# Substitutions in a nanobody against a Nif11 domain-containing protein

The nanobody covered a mostly helical surface of its target, a Nif11 domain-containing protein from Synechococcales. This surface combined nonpolar side chains with charged and polar ones and included a short loop. All structures and effects reported here were computed, not measured.

Target sequence: MSWQELERLVSDVESDGVIRRAMKCCRSQHEFVLAARRLGYRITRVDLQLAFEEEQRELRMAADQLAADQLLCGDG

Starting nanobody: DVQLQESGGGSVQAGGSLTLSCTASGLLLILRVMGWYRQAPGKERELIATILYNGSTNYKDSVQGRFIITRDNTGDNTKSTVTLQMNRLKPEDTAVYYCNTRRINSADETWGQGTRVTVSS

Predicted starting complex, target first:
């Protein structure tokens, strides 16, 4: 995934009303990718899916570390 | 930029329920994880629940089965309302609760102002 492409899209949505309107009504990740590609952004569905899976993994690892700390608390 | 407005805190007896609400306004919320953290006096802020745009959730073990996070994405990706239904509350759930949002694979993160929840025995 080119995160530079995603960041460019985000910046353009913030500054360009035409791009903002084109991206506003997306209700799924699939619709988001299709709309972005129609506008010329090189973003793929697989790349977004992998990014969301990585985010979920990181959040779950953080929660697990807190739980492990609580279980191991008592060693001093 | 994303703006967060929290509501629904307060005081309740142990065993009671509260509903927290957080409305996010901004652009491209479809790319954002929404969640709730809490911070009890003298403790570190801790993540308790997250929800993705597709409805996928994750919960801290100590609240699993008691707390329910939901997300309503009102027809476009510029506004989302996230709700935390807190059931069977215990005194140890007493904390300031914070709504949070972060864009995926990014340091772009926004915190709510915090809402106090007090559970008395």

Numbering is sequential along each chain, not by an antibody scheme, and residues belong to the binder unless assigned to the target. Each round modified the current lead, the best design so far, and substitutions were carried forward only where stated.

## 1. Leu28Lys/Ile104Lys

Leu28 in CDR1 lay against target Val10 and Val13, and Ile104 in CDR3 against target Phe52. Following Leu28Lys/Ile104Lys, the complex was predicted to be far less stable. No reliable binding arrangement emerged, plausibly because charged side chains suited these nonpolar surfaces poorly.

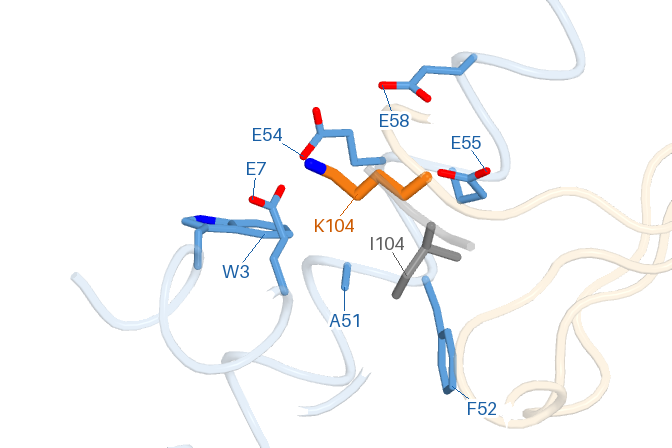
Ile104Lys is shown with the old side chain in gray, the new in orange, and target residues including Phe52 and Glu55 in blue. Throughout, dashed lines are the polar contacts of just the one model drawn; only those that persist from model to model count as bonds in the text.

## 2. Leu28Thr/Ile104Val

Leu28Thr/Ile104Val shortened the same two side chains facing target Val10, Val13 and Phe52. It was expected to leave affinity about intact. Thr28 kept only target Val13, while Val104 met target Ala51 and Phe52, and Leu31 reached target Leu48. These gains may have offset the loss.

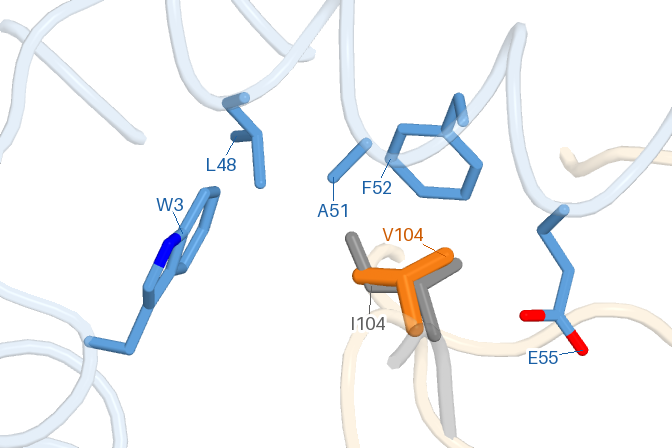
Ile104Val with target Leu48, Ala51 and Phe52.

## 3. Asn105Gly

Asn105 in CDR3 rested on target Trp3. For the Asn105Gly variant, predicted affinity stayed roughly level with the current lead. The Gly105 backbone hydrogen-bonded to target Glu55, and Ile104 took up the contact with target Trp3, suggesting that the asparagine side chain was dispensable.

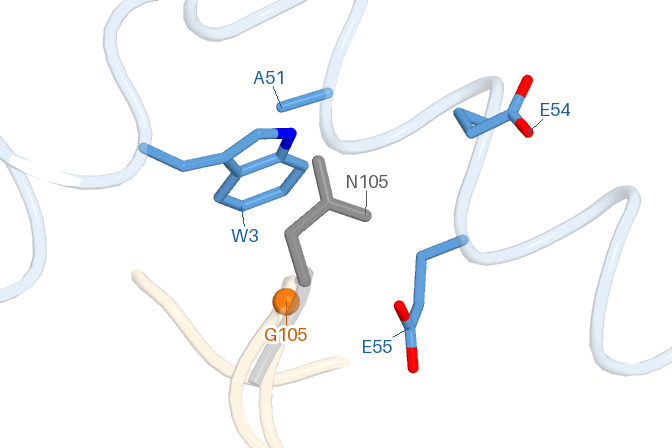
Asn105Gly with target Trp3 and Glu55.

## 4. Leu28Gly/Ile104Val

Leu28Gly/Ile104Val removed the side chain covering target Val10 and Val13 and trimmed the one on target Phe52. The computed interface was worse than that of the current lead, with no dependable placement. Only position 28 differed from round 2, implicating glycine, perhaps through lost packing or a looser loop.

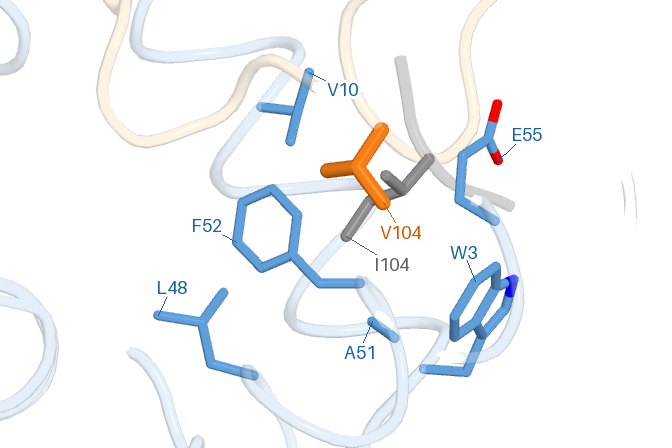
Ile104Val with target Ala51 and Phe52.

## 5. Leu31Tyr/Tyr53His

Leu31 in CDR1 contacted target Leu6 and Phe32, while Tyr53 in CDR2 grazed the target loop at Cys26, Arg27 and Ser28. Following Leu31Tyr/Tyr53His, the modelled complex was less stable. Its geometry was uncertain, but tyrosine may have been too bulky or polar for the leucine's site.

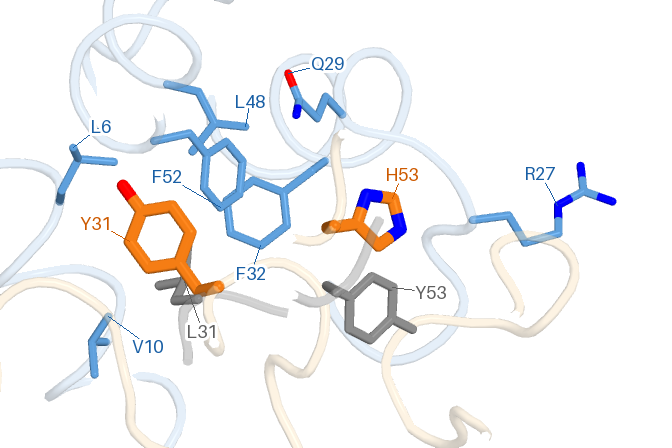
Leu31Tyr/Tyr53His with target Leu6, Arg27 and Phe32.

## 6. Leu28Tyr/Leu31Tyr

Leu28Tyr/Leu31Tyr replaced the leucines on the target patch formed by Leu6, Val10, Val13 and Phe32. It was expected to lower affinity. The binder could not be placed reliably, so crowding by the rings remained only a possible cause.

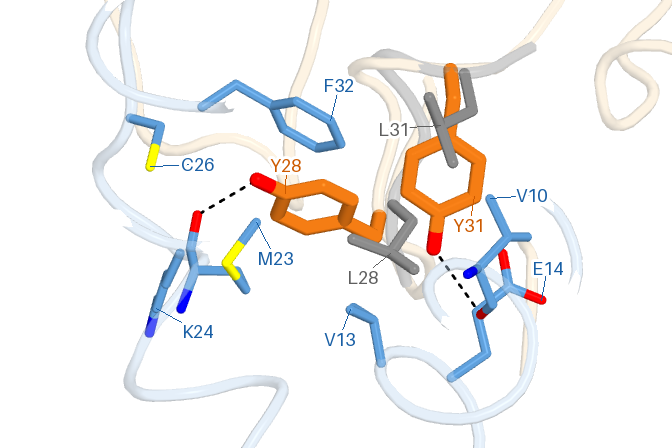
Leu28Tyr/Leu31Tyr with target Val10, Val13 and Phe32.

## 7. Leu52Met/Ile104Lys

Leu52 in CDR2 touched target Phe52 and Gln56, sharing the phenylalanine with Ile104. For Leu52Met/Ile104Lys, predicted affinity fell relative to the current lead, and the contacts were unresolved. As in round 1, lysine may have disrupted nonpolar packing, although methionine could also have contributed.

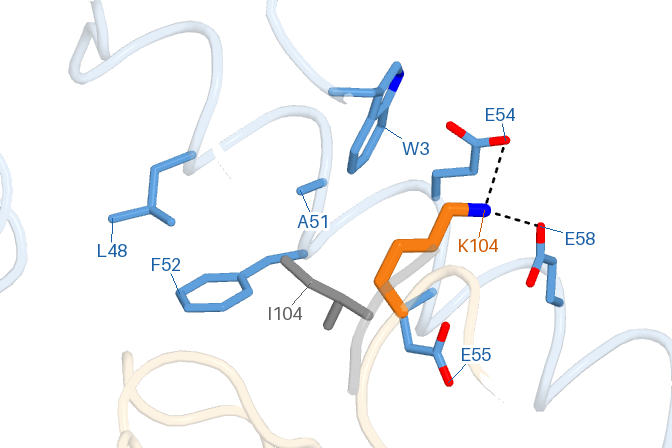
Ile104Lys with target Ala51, Phe52 and Glu55.

## 8. Leu27Val/Leu31Asp

Leu27 in CDR1 lay along target Glu14 and Arg20, and Leu31 against target Leu6 and Phe32. The computed interface for Leu27Val/Leu31Asp was far worse than that of the current lead. No trustworthy arrangement was found, possibly reflecting the cost of burying a carboxylate among hydrophobic residues.

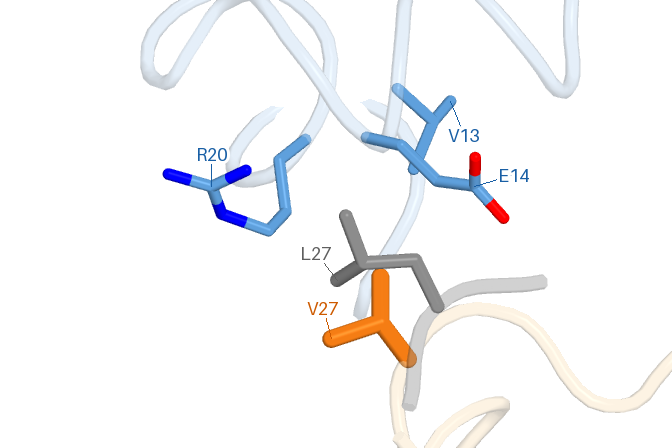
Leu27Val with target Val13, Glu14 and Arg20.

## 9. Leu27Glu/Leu31Asp

Leu27Glu/Leu31Asp made both positions acidic, one previously beside target Glu14 and Arg20, the other beside target Leu6 and Phe32. The complex was predicted to be much less stable and had no clear geometry. Asp31, shared with round 8, was the likelier cause, though it was never tested alone.

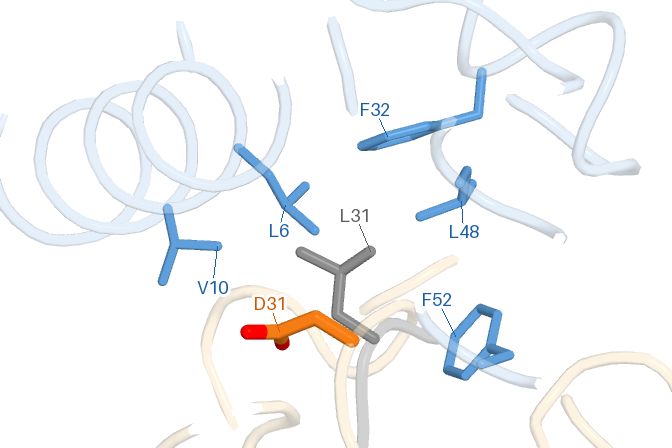
Leu31Asp with target Leu6, Val10 and Phe32.

## 10. Asn54Val/Ser56Asn

In CDR2, Asn54 had no consistent partner and Ser56 only brushed target Gln56. Asn54Val/Ser56Asn was expected to raise affinity, and the variant became the current lead.

Val54 and Ile30 now met target Gln29, while target Gln56 gained a backbone hydrogen bond with Asn56 and packing from Asn58. Framework Asp76 left target Lys24. Broader engagement of CDR2 probably explained the gain, but neither substitution could be credited separately.

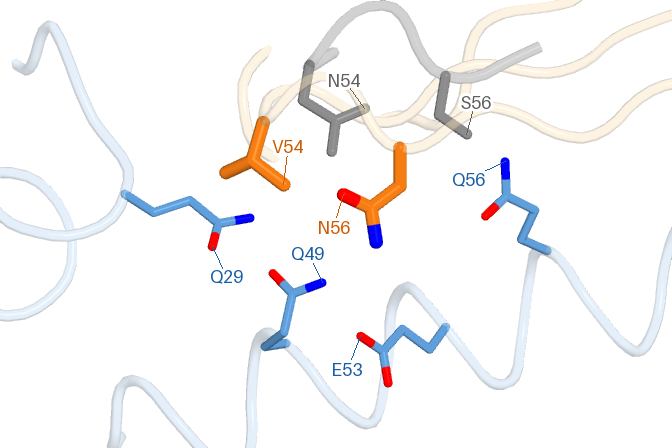
Asn54Val/Ser56Asn with target Gln29, Glu53 and Gln56.

## 11. Leu31Phe/Tyr53Leu

Leu31 sat against target Leu6 and Phe32, and Tyr53 skimmed target Cys26 through Gln29. For Leu31Phe/Tyr53Leu, predicted affinity fell sharply, with no reliable placement. Phenylalanine lacks the hydroxyl of the tyrosine tried earlier, hinting that shape mattered at position 31 as well as polarity.

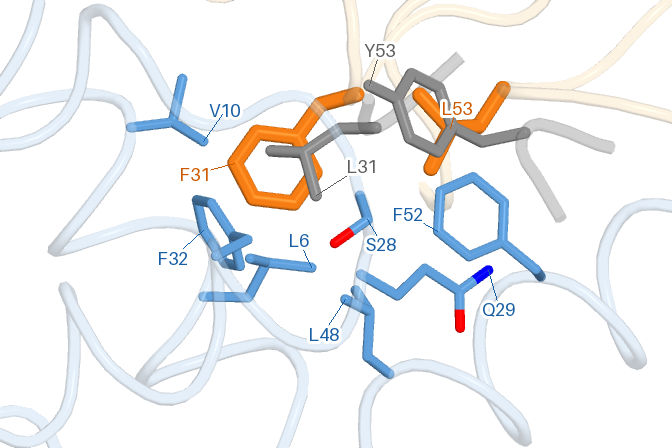
Leu31Phe/Tyr53Leu with target Leu6, Gln29 and Phe32.

## 12. Leu27Gln/Asn105Phe

Leu27 leaned on target Arg20, while Asn105 touched target Trp3 and made a backbone hydrogen bond to target Glu55. The computed interface for Leu27Gln/Asn105Phe was better than that of the current lead, and both substitutions were kept.

Gln27 only grazed target Arg20 and Lys24, but Phe105 spread across target Leu6, Glu7, Val10 and Ala51. Leu28 exchanged target Val10 for Met23, and framework Leu47 and Ile48 engaged target Arg60. Leu31 lost target Leu6, and Val33 lost target Glu55. Burial of the ring on a largely nonpolar patch plausibly outweighed these losses, although its effect was not isolated.

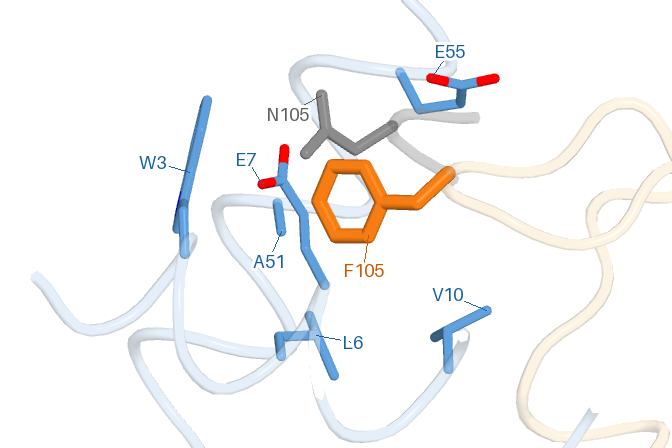
Asn105Phe with target Leu6, Glu7, Val10 and Ala51.

## 13. Val33Ile

Val33 in CDR1 contacted target Phe52. Following Val33Ile, the modelled complex was more stable, and this variant became the current lead. Ile33 retained target Phe52 and also reached target Glu55 and Leu59. The extra carbon probably filled space along the helix while preserving valine's branched shape.

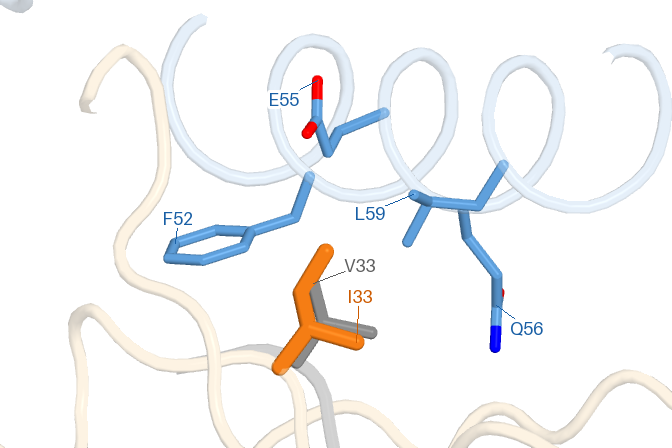
Val33Ile with target Phe52, Glu55 and Leu59.

## 14. Tyr53Phe/Thr57Lys

Tyr53 lightly touched target Cys26 and Arg27, as Thr57 in CDR2 did target Gln56. Tyr53Phe/Thr57Lys was expected to lower affinity. Both new residues remained peripheral. Leu28 gained target Lys24, but framework Asn77 lost its hydrogen bond to that residue's backbone, a possible indirect cause.

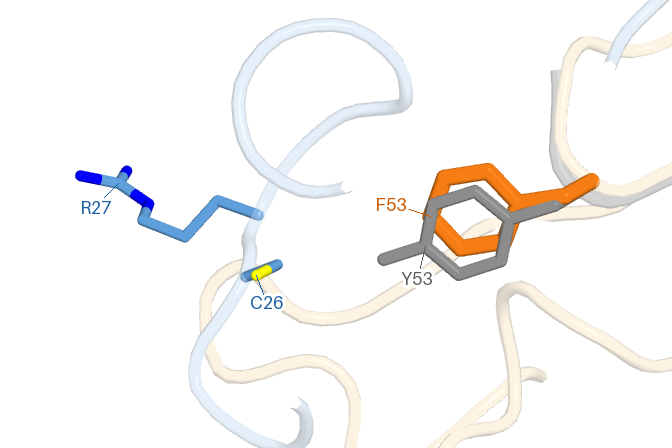
Tyr53Phe with target Cys26 and Arg27.

## 15. Ile30Leu/Leu31Phe

Ile30 in CDR1 covered target Ser28, Gln29 and Phe32, and Leu31 met target Val10 and Phe32. For Ile30Leu/Leu31Phe, predicted affinity fell steeply. Phe31 added target Val13, but Leu30 kept only target Phe32. Leu28 lost target Met23, and Asn77 lost hydrogen bonds to the target backbone at Lys24 and Cys26. The altered shapes may have displaced the binder from the target loop.

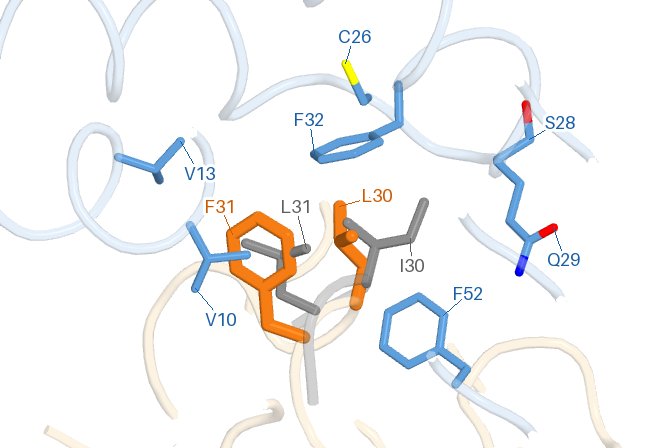
Ile30Leu/Leu31Phe with target Val10, Val13 and Phe32.

## 16. Leu28Ser/Thr50Ser

Leu28 nestled against target Val13, Arg20 and Met23, while Thr50 in CDR2 hydrogen-bonded to target Gln56. The computed interface for Leu28Ser/Thr50Ser was far worse than that of the current lead. Ser50 preserved the bonds, whereas Ser28 scarcely reached target Val13, suggesting lost hydrophobic packing as the main cost. A backbone hydrogen bond formed from Phe105 to target Glu55, but that from Ile48 to target Arg60 disappeared.

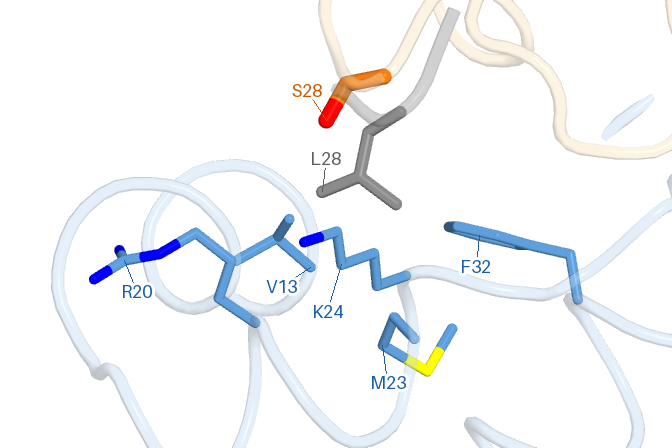
Leu28Ser with target Val13, Arg20 and Met23.

## 17. Leu52Val/Thr57Leu

Leu52 spanned target Phe52, Glu53 and Gln56, the last of which Thr57 brushed. Following Leu52Val/Thr57Leu, the complex was predicted to be far less stable. Val52 missed target Glu53, and Leu57 stayed marginal. Target Gln56 lost its backbone hydrogen bond with Thr50 and its packing with Asn58, suggesting that CDR2 sat less snugly on the helix.

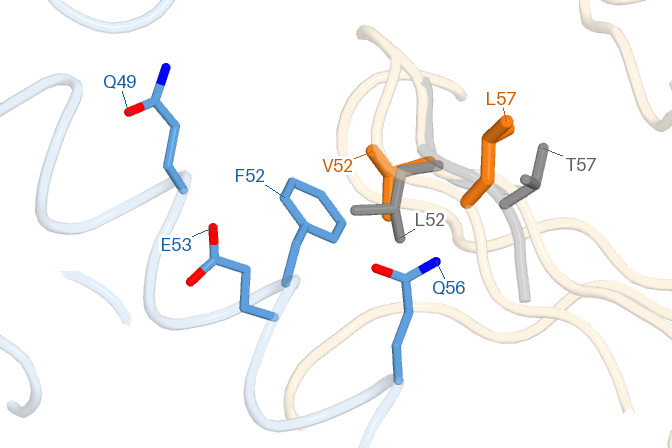
Leu52Val/Thr57Leu with target Phe52, Glu53 and Gln56.

## 18. Tyr53Leu/Asp108Phe

Tyr53 skimmed target Cys26 and Arg27, and Asp108 in CDR3 lay near the like-charged target Glu14. Tyr53Leu/Asp108Phe was expected to lower affinity. Phe108 found no steady partner, and Leu53 took over target Gln29 from Val54. Leu31 lost target Val10 and Phe105 lost target Ala51, which may have outweighed any relief of repulsion.

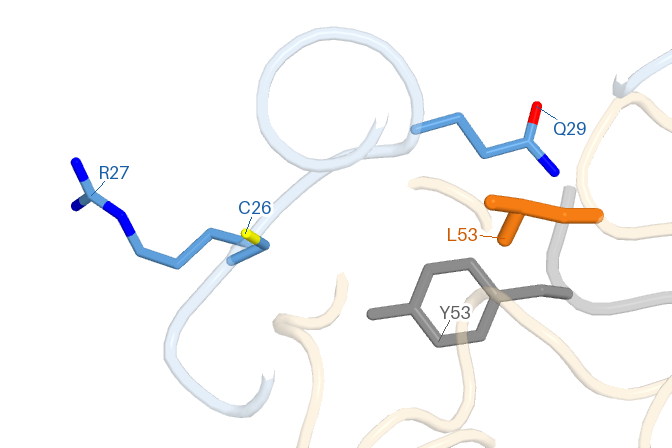
Tyr53Leu with target Cys26, Arg27 and Gln29.

## 19. Leu31Thr/Leu52Ser

Leu31 contacted target Val10 and Phe32, and Leu52 contacted target Phe52, Glu53 and Gln56. For Leu31Thr/Leu52Ser, predicted affinity fell. Each smaller, polar residue retained only its phenylalanine partner. Although Ile33 gained target Gln56, Thr50 and Asn58 each lost an interaction with it, and Asn56 lost its hydrogen bond to target Glu53. Both sites were probably underfilled.

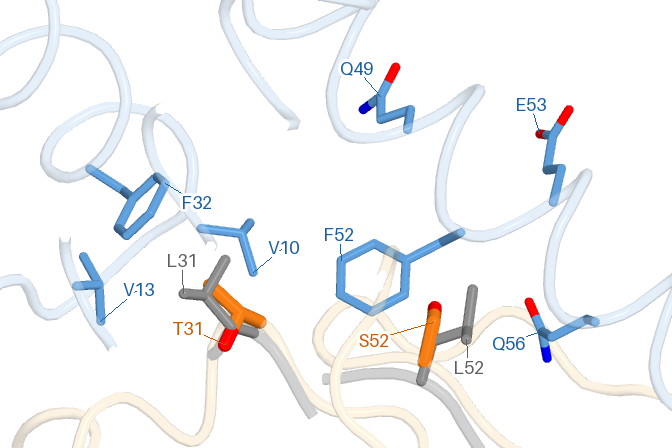
Leu31Thr/Leu52Ser with target Val10, Phe32, Phe52 and Gln56.

## The resulting design and the target's preferences

The best design came from round 13 and carried Leu27Gln/Val33Ile/Asn54Val/Ser56Asn/Asn105Phe. It was predicted to be far better than the start, with moderate confidence in its modelled interface.

Final nanobody: DVQLQESGGGSVQAGGSLTLSCTASGQLLILRIMGWYRQAPGKERELIATILYVGNTNYKDSVQGRFIITRDNTGDNTKSTVTLQMNRLKPEDTAVYYCNTRRIFSADETWGQGTRVTVSS

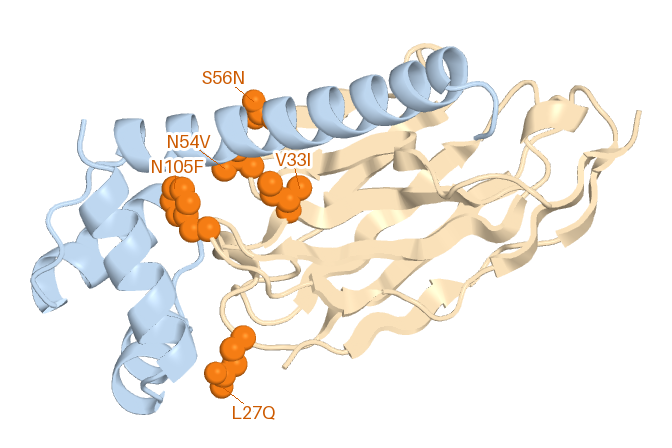
The whole final complex, with the target in pale blue, the binder in pale orange and side chains differing from the start as orange spheres.

The predictions favored closely fitted aliphatic side chains at the center of the interface: Leu28 on target Val13 and Met23, Ile30 and Leu31 around target Phe32, and Ile33, Leu52 and Ile104 around target Phe52. An aromatic ring was favored at position 105, among target Trp3, Leu6, Val10 and Ala51, though only Val33Ile was shown to help on its own.

Around this center, the favored design placed Val54 on target Gln29 and offered polar partners. Thr50, Asn56 and Asn58 hydrogen-bonded along target Glu53, Gln56 and Arg60, and Asn77 held the target backbone at Met23, Lys24 and Cys26. Arg102 and Arg103, never varied, formed salt bridges with target Glu55 and Glu14, respectively.

On the evidence of paired substitutions, the predictions favored keeping Leu31, Leu52 and even the lightly engaged Tyr53. They tolerated Thr28 with Val104, but argued against lysine at 28 or 104, glycine, serine or tyrosine at 28, and acidic or aromatic side chains at 31.